Our target was DNA gyrase from Coriobacteriia, possibly just one domain of it, and we began with a helical minibinder of 88 residues.

The target sequence: MADERGQGKNVYLTLHENFVREDIAYTDRATGERKTFNQVRLPAGTVIDGKDVGSCEFTPLFVDASRFKGPEWRDIPLLADREVWLKRSVLDPEGRPVTDADGKRVKDVMKVMPQEIKDALTASRRAWAEEHGDDPRALADRGRAARDSAEAIDRSGRTRPDAREIG

The starting design: MEEEIREIIEELNELDPKSLGYASLAFALAYYLVEEEGMSLEEVERLFEEYGVSEQIRSFFGSDEAFEAMADQYAQAYAEKVERIFGR

The predicted pose of the binder on its target:
Amino acid sequence: MADERGQGKNVYLTLHENFVREDIAYTDRATGERKTFNQVRLPAGTVIDGKDVGSCEFTPLFVDASRFKGPEWRDIPLLADREVWLKRSVLDPEGRPVTDADGKRVKDVMKVMPQEIKDALTASRRAWAEEHGDDPRALADRGRAARDSAEAIDRSGRTRPDAREIG
Amino acid sequence: MEEEIREIIEELNELDPKSLGYASLAFALAYYLVEEEGMSLEEVERLFEEYGVSEQIRSFFGSDEAFEAMADQYAQAYAEKVERIFGR
Repeated sequence: MADERGQGKNVYLTLHENFVREDIAYTDRATGERKTFNQVRLPAGTVIDGKDVGSCEFTPLFVDASRFKGPEWRDIPLLADREVWLKRSVLDPEGRPVTDADGKRVKDVMKVMPQEIKDALTASRRAWAEEHGDDPRALADRGRAARDSAEAIDRSGRTRPDAREIG
Repeated sequence: MEEEIREIIEELNELDPKSLGYASLAFALAYYLVEEEGMSLEEVERLFEEYGVSEQIRSFFGSDEAFEAMADQYAQAYAEKVERIFGR
């Protein structure tokens, strides 16, 4: 049973690895070394305050393998008392990213507490489990659905897509 | 300015360098120095190296894109604190 006091110093989000990138590369200009940072993209159907925040992104410093959900899952520690800034590209009516005068994509920012994200993910998973049941076949189908979502994430903004791709 | 920086570094030195609190305070200070004091990321990295800020944090100063991603996530947590210290 989840610890009701888990809001102490950290709140941990648990996400399937397909929603977490740990390999976003950059080159350190001082050393020339390739380095990486992390990005999470929230699953479709994650609802906070009546809004679907699926596809919104944030960049956690730490990502750990989950010791409770198995090797395909990641635990992400967040400061319990600080907002997470969820970002999502603004699209024009034709579905293209809006850019500012510098050519950078304009993004909506929604500020939420980590516990709100955790609760929304829990609710989404419970709804999914009720629709698909707990039998072994439903668990395999969940794995396929998560993989399909990861392919959508890869198309929508983690790579440098051309200007017509929705990020 | 140096006195304010030193004060914040002293707080960092009391934190576990691998903690979210350490990272958040470090990025808040770095972001302030870049945005409000006009320092380049290269200057901030050298300053943080001199003060012993962890290599893990400083590694994100080597790319504008990486720094922005981390600062957007972490700098806000302590932005008010940093602003108060510099505004005294």

Every structure and outcome here was computed, and none was checked by experiment.

The binder met the target mainly through three helices. From helix 2, Leu20 nestled among the target's Phe62, Pro77, Leu78 and Leu79. Helix 4 lay against the target's Tyr26, Lys35, Phe37 and Leu61, while helix 5 ran from target Tyr26, past residues 58 to 61, to Arg82, Trp85 and Lys87. The binder's Glu42, from helix 3, and Asp64 formed salt bridges with target Arg29.

Each mutant was built on the best design so far, which I'll call the template, and compared with it.

## Shortening Gln73

Q73N shortened a helix 5 glutamine that rested against the target's Phe58 and Thr59. It probably impaired binding. The mutant could not be placed reliably on the target, perhaps because an amide one carbon shorter no longer reached that strand.

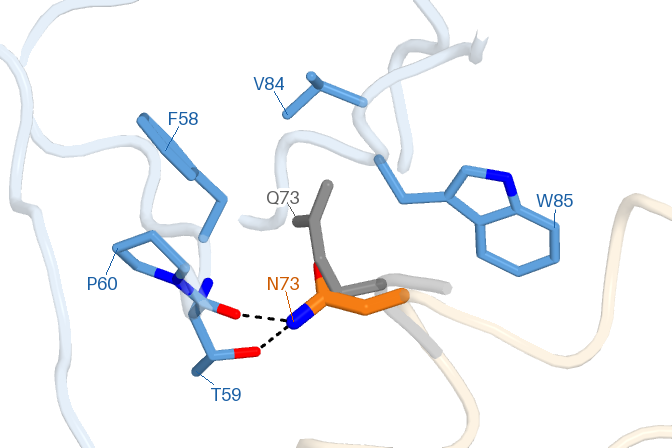
Q73N near Phe58 and Thr59, with the old side chain gray, the new one orange and target residues blue. These views use one predicted model apiece and draw its polar contacts as dashes; some don't hold up in repeat predictions, and the text doesn't count them.

## A side chain at 21

G21M replaced a helix 2 glycine that only grazed target Leu79. Our model suggested that it greatly enhanced recognition of the target, and it became the template. Methionine reached the target's Gly6 and Leu79, and binder Gln56 picked up target Phe62. The side chain plausibly filled empty space, and it may also have steadied the helix, since glycine is a poor helix former.

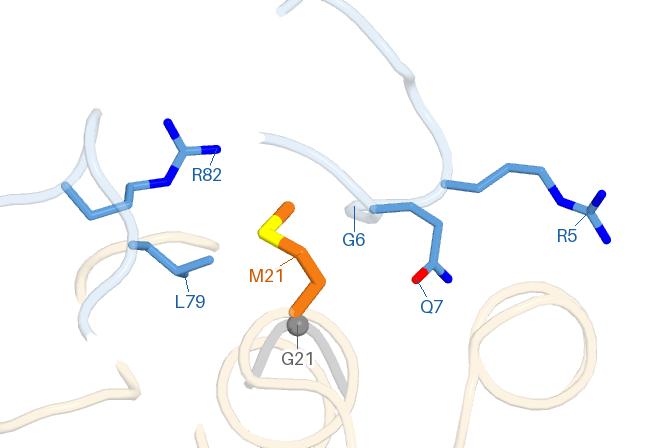
G21M beside the target's Gly6 and Leu79.

## A larger ring at 74

Y74W changed a helix 5 tyrosine that lay on target Pro60 and Leu61 and hydrogen-bonded to the Leu61 backbone. Following this mutation, the complex showed impaired predicted binding. Tryptophan touched the same residues but bonded to the Thr59 backbone instead. Binder Ala77 gained a hydrogen bond, while Ala69, Met70 and Asp72 lost contacts, suggesting that the bigger ring nudged the helix.

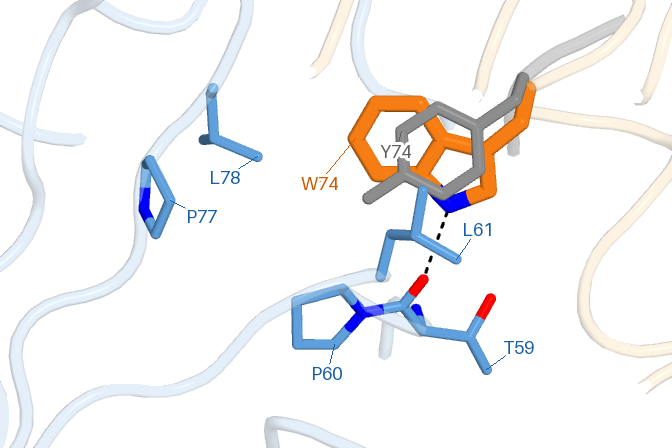
Y74W with the target's Thr59, Pro60 and Leu61.

## Leucine at 21

M21L put a branched chain where methionine touched target Gly6 and Leu79. If it were made, binding would probably be about the same. Leucine kept only Leu79, so the Gly6 contact seemed dispensable. Methionine stayed in the template.

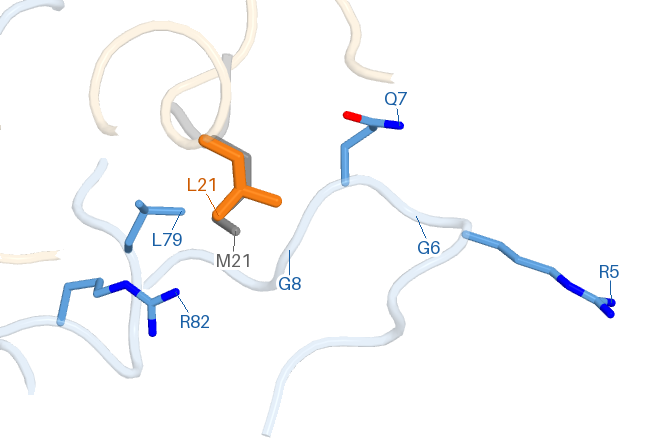
M21L near the target's Gly6 and Leu79.

## Tryptophan at 59

S59W enlarged a helix 4 serine that touched target Lys35 and bonded to Tyr26 through its backbone. The prediction was a loss of affinity. Yet tryptophan kept those interactions and added hydrogen bonds to target Tyr26 and the Thr36 backbone. The contacts did not explain this result.

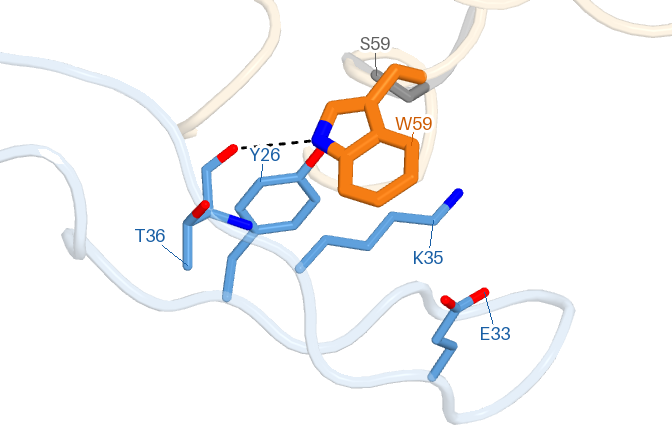
S59W among the target's Tyr26, Lys35 and Thr36.

## An amide at 20

L20Q put a polar group into the target pocket of Phe62, Pro77, Leu78 and Leu79. It probably impaired binding severely. Glutamine stayed there and bonded to the Pro77 backbone, while binder Gln56 lost target Phe62. That bond likely could not repay the cost of burying an amide among hydrophobic groups.

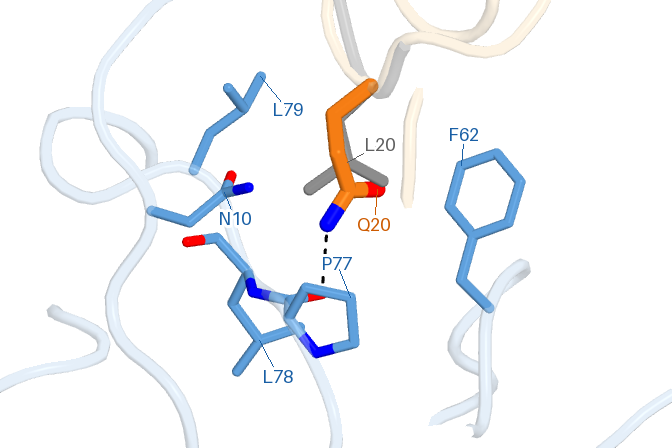
L20Q with the target's Phe62, Pro77, Leu78 and Leu79.

## Lysine at 56

Q56K gave a positive charge to the helix 4 position touching target Phe62. Our model suggested that it badly hindered recognition. Lysine lay against target Leu61 instead, and I suspect that this hydrophobic patch offered its charge no partner.

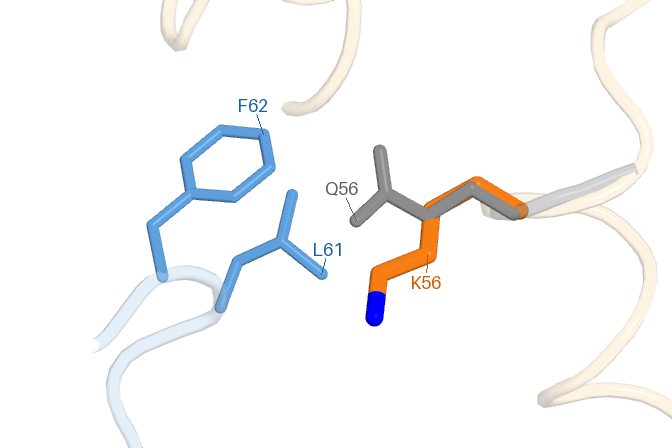
Q56K beside the target's Leu61 and Phe62.

## A ring at 20

L20Y tried an aromatic side chain where leucine sat between target Phe62 and residues 77 to 79. Predicted binding fell sharply, and no dependable arrangement of the complex emerged. Tyrosine may simply have been the wrong size and shape for the pocket.

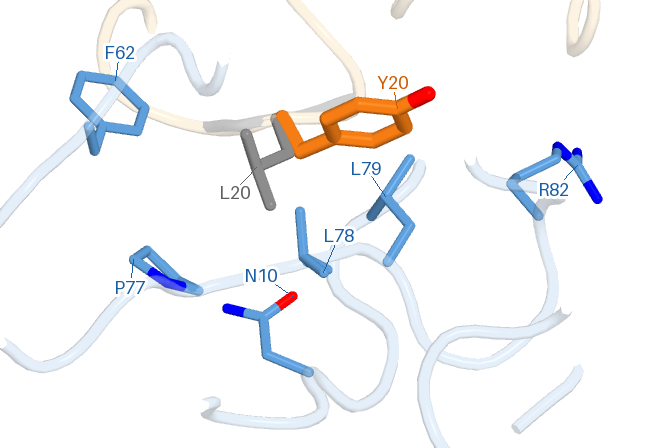
L20Y overlaid on the template's pose, near the target's Phe62, Pro77 and Leu79.

## Lysine at 23

A23K lengthened a helix 2 alanine that just brushed target Leu61. If it were made, binding would probably be heavily compromised. The mutant's position on the target was uncertain. A long, charged chain presumably found neither room nor a partner here.

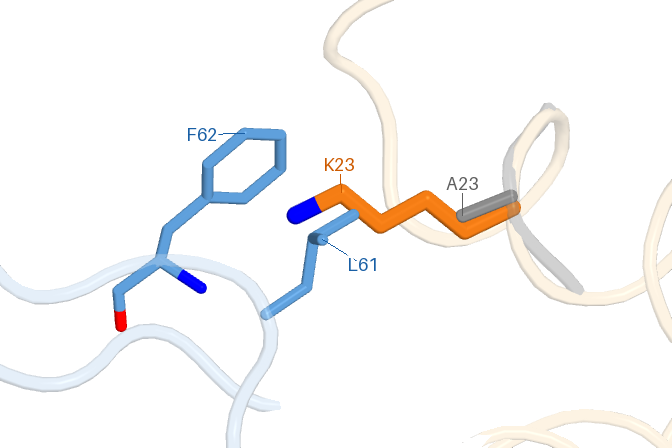
A23K superimposed on the template's pose, by the target's Leu61 and Phe62.

## Tryptophan at 76

Q76W replaced a helix 5 glutamine that leaned on target Trp85. This one was predicted to reduce affinity. The new ring also touched Trp85 but found no other partner, so its extra bulk apparently bought nothing.

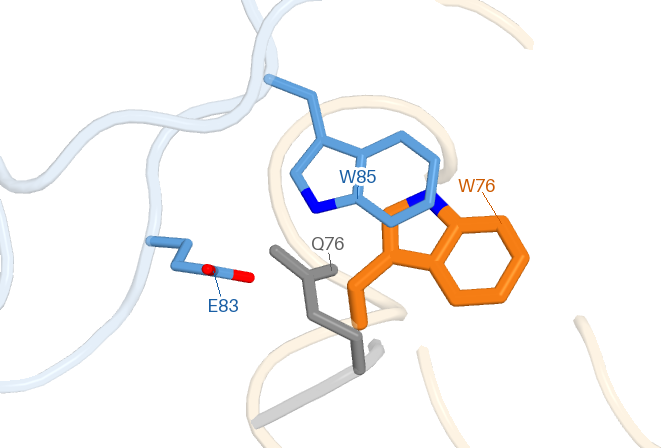
Q76W near the target's Glu83 and Trp85.

## Tyrosine at 64

D64Y removed the helix 5 aspartate that paired with target Arg29. It probably weakened binding a great deal. The model could not settle on a complex, which suggested that the salt bridge helped anchor the binder, though the added bulk could also have mattered.

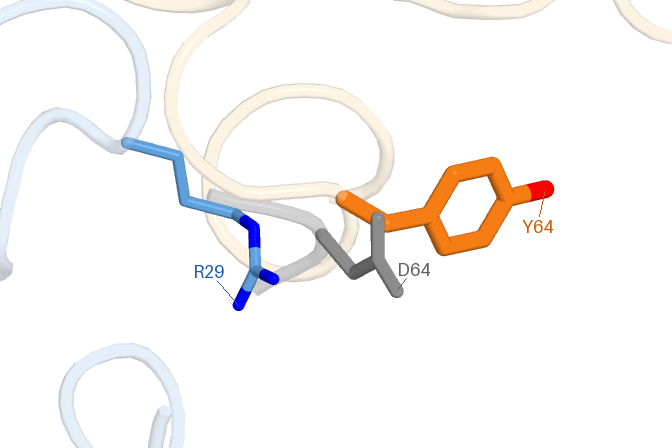
D64Y next to the target's Arg29.

## Glutamine at 21

M21Q swapped the methionine touching target Gly6 and Leu79 for a polar chain of similar length. Our model suggested that it hindered recognition. Glutamine kept only Leu79, but leucine had done the same without penalty, so the lost contact was not explanation enough.

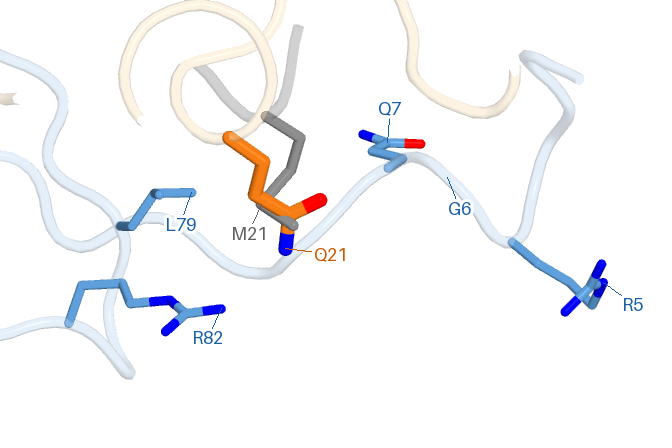
M21Q by the target's Gly6 and Leu79.

## Glutamate at 21

M21E brought a negative charge to that same spot by target Gly6 and Leu79. Following the mutation, predicted binding was essentially unchanged, and methionine stayed. Glutamate touched Leu79, binder Ala77 gained a backbone hydrogen bond to target Arg82, and binder Gln56 lost target Phe62. Evidently this position did not require a hydrophobic residue. Nearby positive charges on the target might have favored glutamate over glutamine, but no salt bridge appeared.

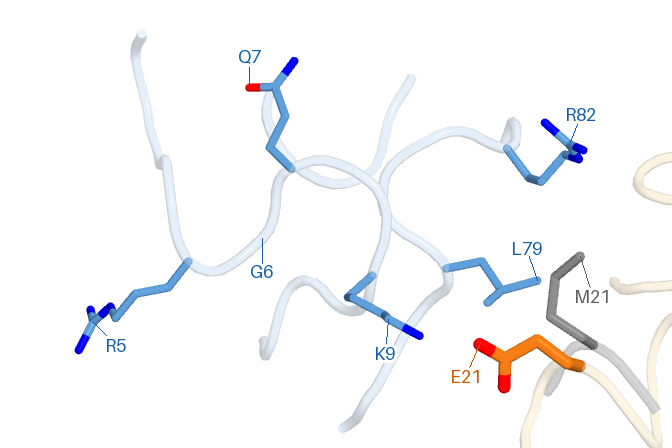
M21E with the target's Arg5, Lys9, Leu79 and Arg82.

## Methionine at 20

L20M kept a hydrophobic residue in the pocket by target Phe62 and Leu79, but removed the branch. If it were made, binding would probably be greatly compromised. No trustworthy placement was found. With glutamine and tyrosine also faring badly, the pocket appeared to select leucine's particular shape.

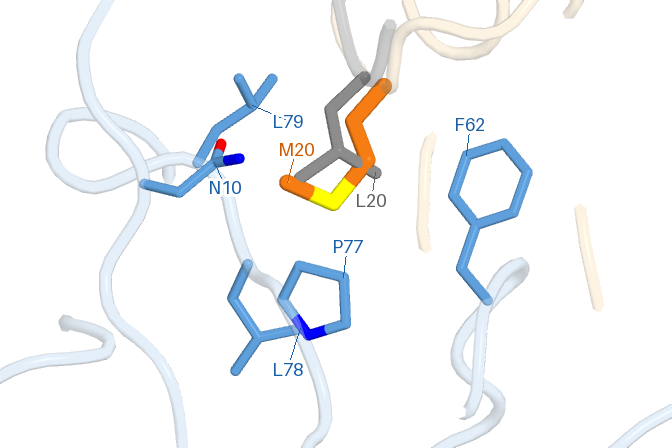
L20M amid the target's Phe62, Pro77, Leu78 and Leu79.

## An amide at 45

E45Q neutralized a helix 3 glutamate that had no consistent contact with the target. The prediction was a large gain in affinity, and this mutant became the template. Glutamine hydrogen-bonded to target Asp28, so likely repulsion between acids gave way to attraction.

The interface shifted too. Binder Leu20 gained target Leu61, and binder Glu55 came near target Asp28 and Glu33. Meanwhile the binder's Gln56, Ser59 and Phe60 lost interactions with target Phe62, Tyr26 and Phe37, respectively.

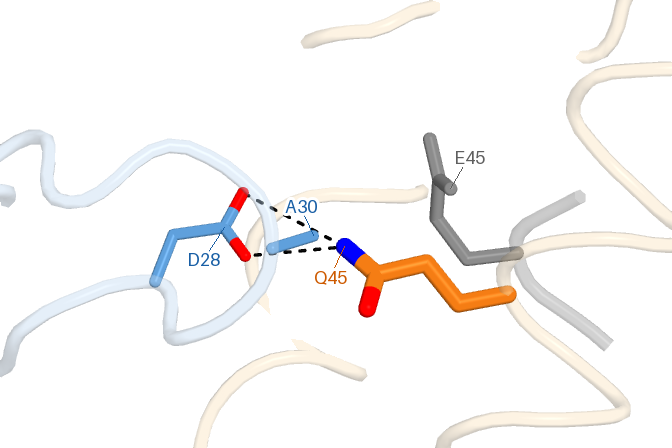
E45Q near the target's Asp28 and Ala30.

## A ring at 70

M70F replaced a helix 5 methionine lying against target Thr59 and Leu61. It probably impaired binding substantially. Phenylalanine kept both and added target Phe37, and binder Gln73 gained interactions with target Trp85. A rigid ring may have strained the fit, but the contacts alone gave no reason for the loss.

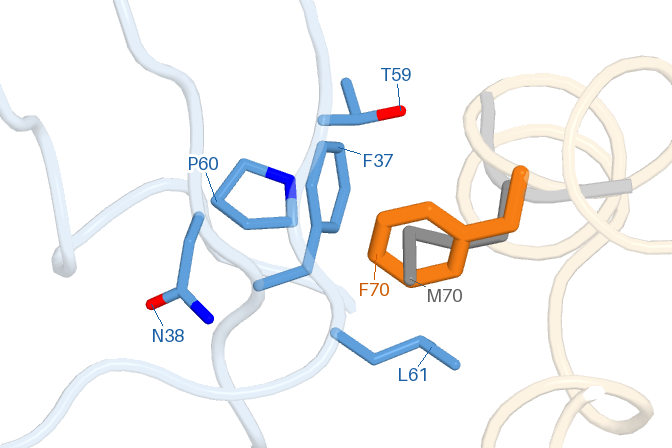
M70F among the target's Phe37, Thr59 and Leu61.

## Histidine at 76

Q76H put a small, polar ring where glutamine touched target Trp85. Our model suggested that it enhanced recognition, and it was carried into the template. Histidine stayed against Trp85 and bonded to the backbone of target Glu83, a bond tryptophan had not made, which may explain their different fates. Along the helix, Ala69 gained contact with target Thr59, Met70 gained Phe37, and Asp72 traded Trp85 for Lys87.

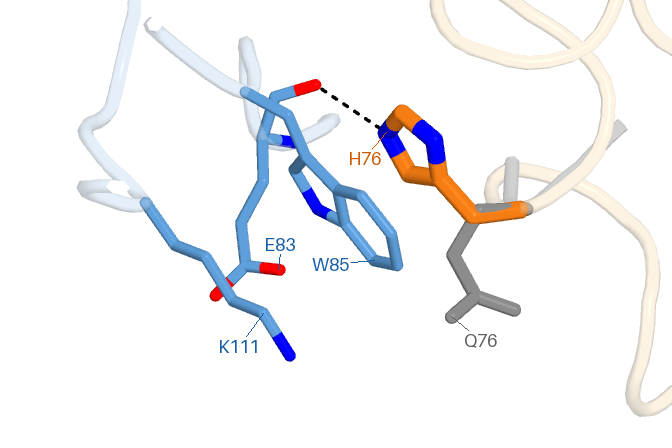
Q76H beside the target's Glu83 and Trp85.

## Tyrosine at 55

E55Y removed a helix 4 glutamate that sat close to the acidic target residues Asp28 and Glu33 and formed a salt bridge with Lys35. Following this mutation, predicted binding was much poorer, and the binder's placement became doubtful. Losing the bridge, or accommodating the ring, presumably outweighed any relief from repulsion.

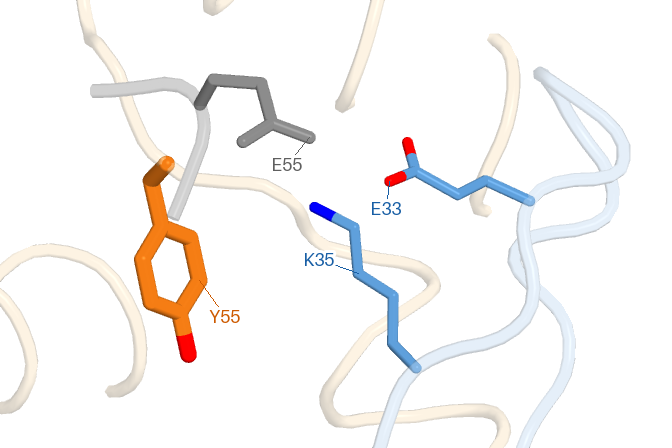
E55Y laid over the template's pose, near the target's Glu33 and Lys35.

## What this target wanted

The best design carried G21M+E45Q+Q76H. Its interface was modelled with confidence, and it was predicted to bind far better than the start.

The final sequence: MEEEIREIIEELNELDPKSLMYASLAFALAYYLVEEEGMSLEEVQRLFEEYGVSEQIRSFFGSDEAFEAMADQYAHAYAEKVERIFGR

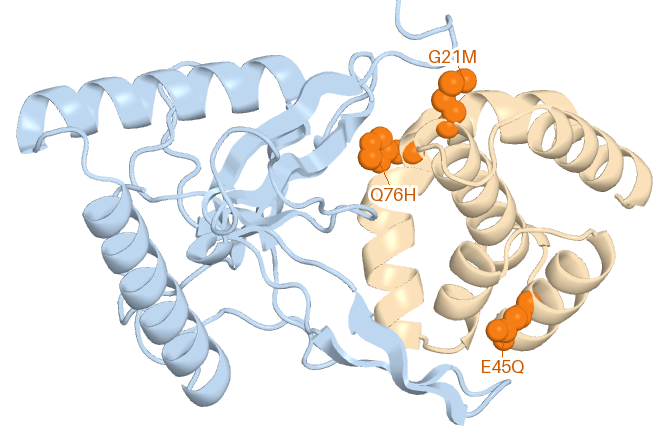
The final complex, with the target pale blue, the binder pale orange and the mutated side chains as orange spheres.

On the hydrophobic side, the predictions favored leucine specifically at binder position 20, and a side chain at 21 that reached target Leu79: methionine, leucine or glutamate, with glutamine doing less well. Helix 5 did best with Met70, Gln73 and Tyr74 along target residues 58 to 61, and with histidine at 76, which combined ring contact and a hydrogen bond.

On the polar side, they favored a neutral hydrogen-bond donor at 45 facing target Asp28, and keeping the binder's Glu55 and Asp64 opposite target Lys35 and Arg29.

They argued against lysine at 23 or 56, beside the target's Leu61 and Phe62, and against bulky aromatic replacements at 20, 55, 59, 64, 70, 74 and 76. Even when such rings added contacts, predicted binding fell, so fit and complementary chemistry appeared to matter more than size.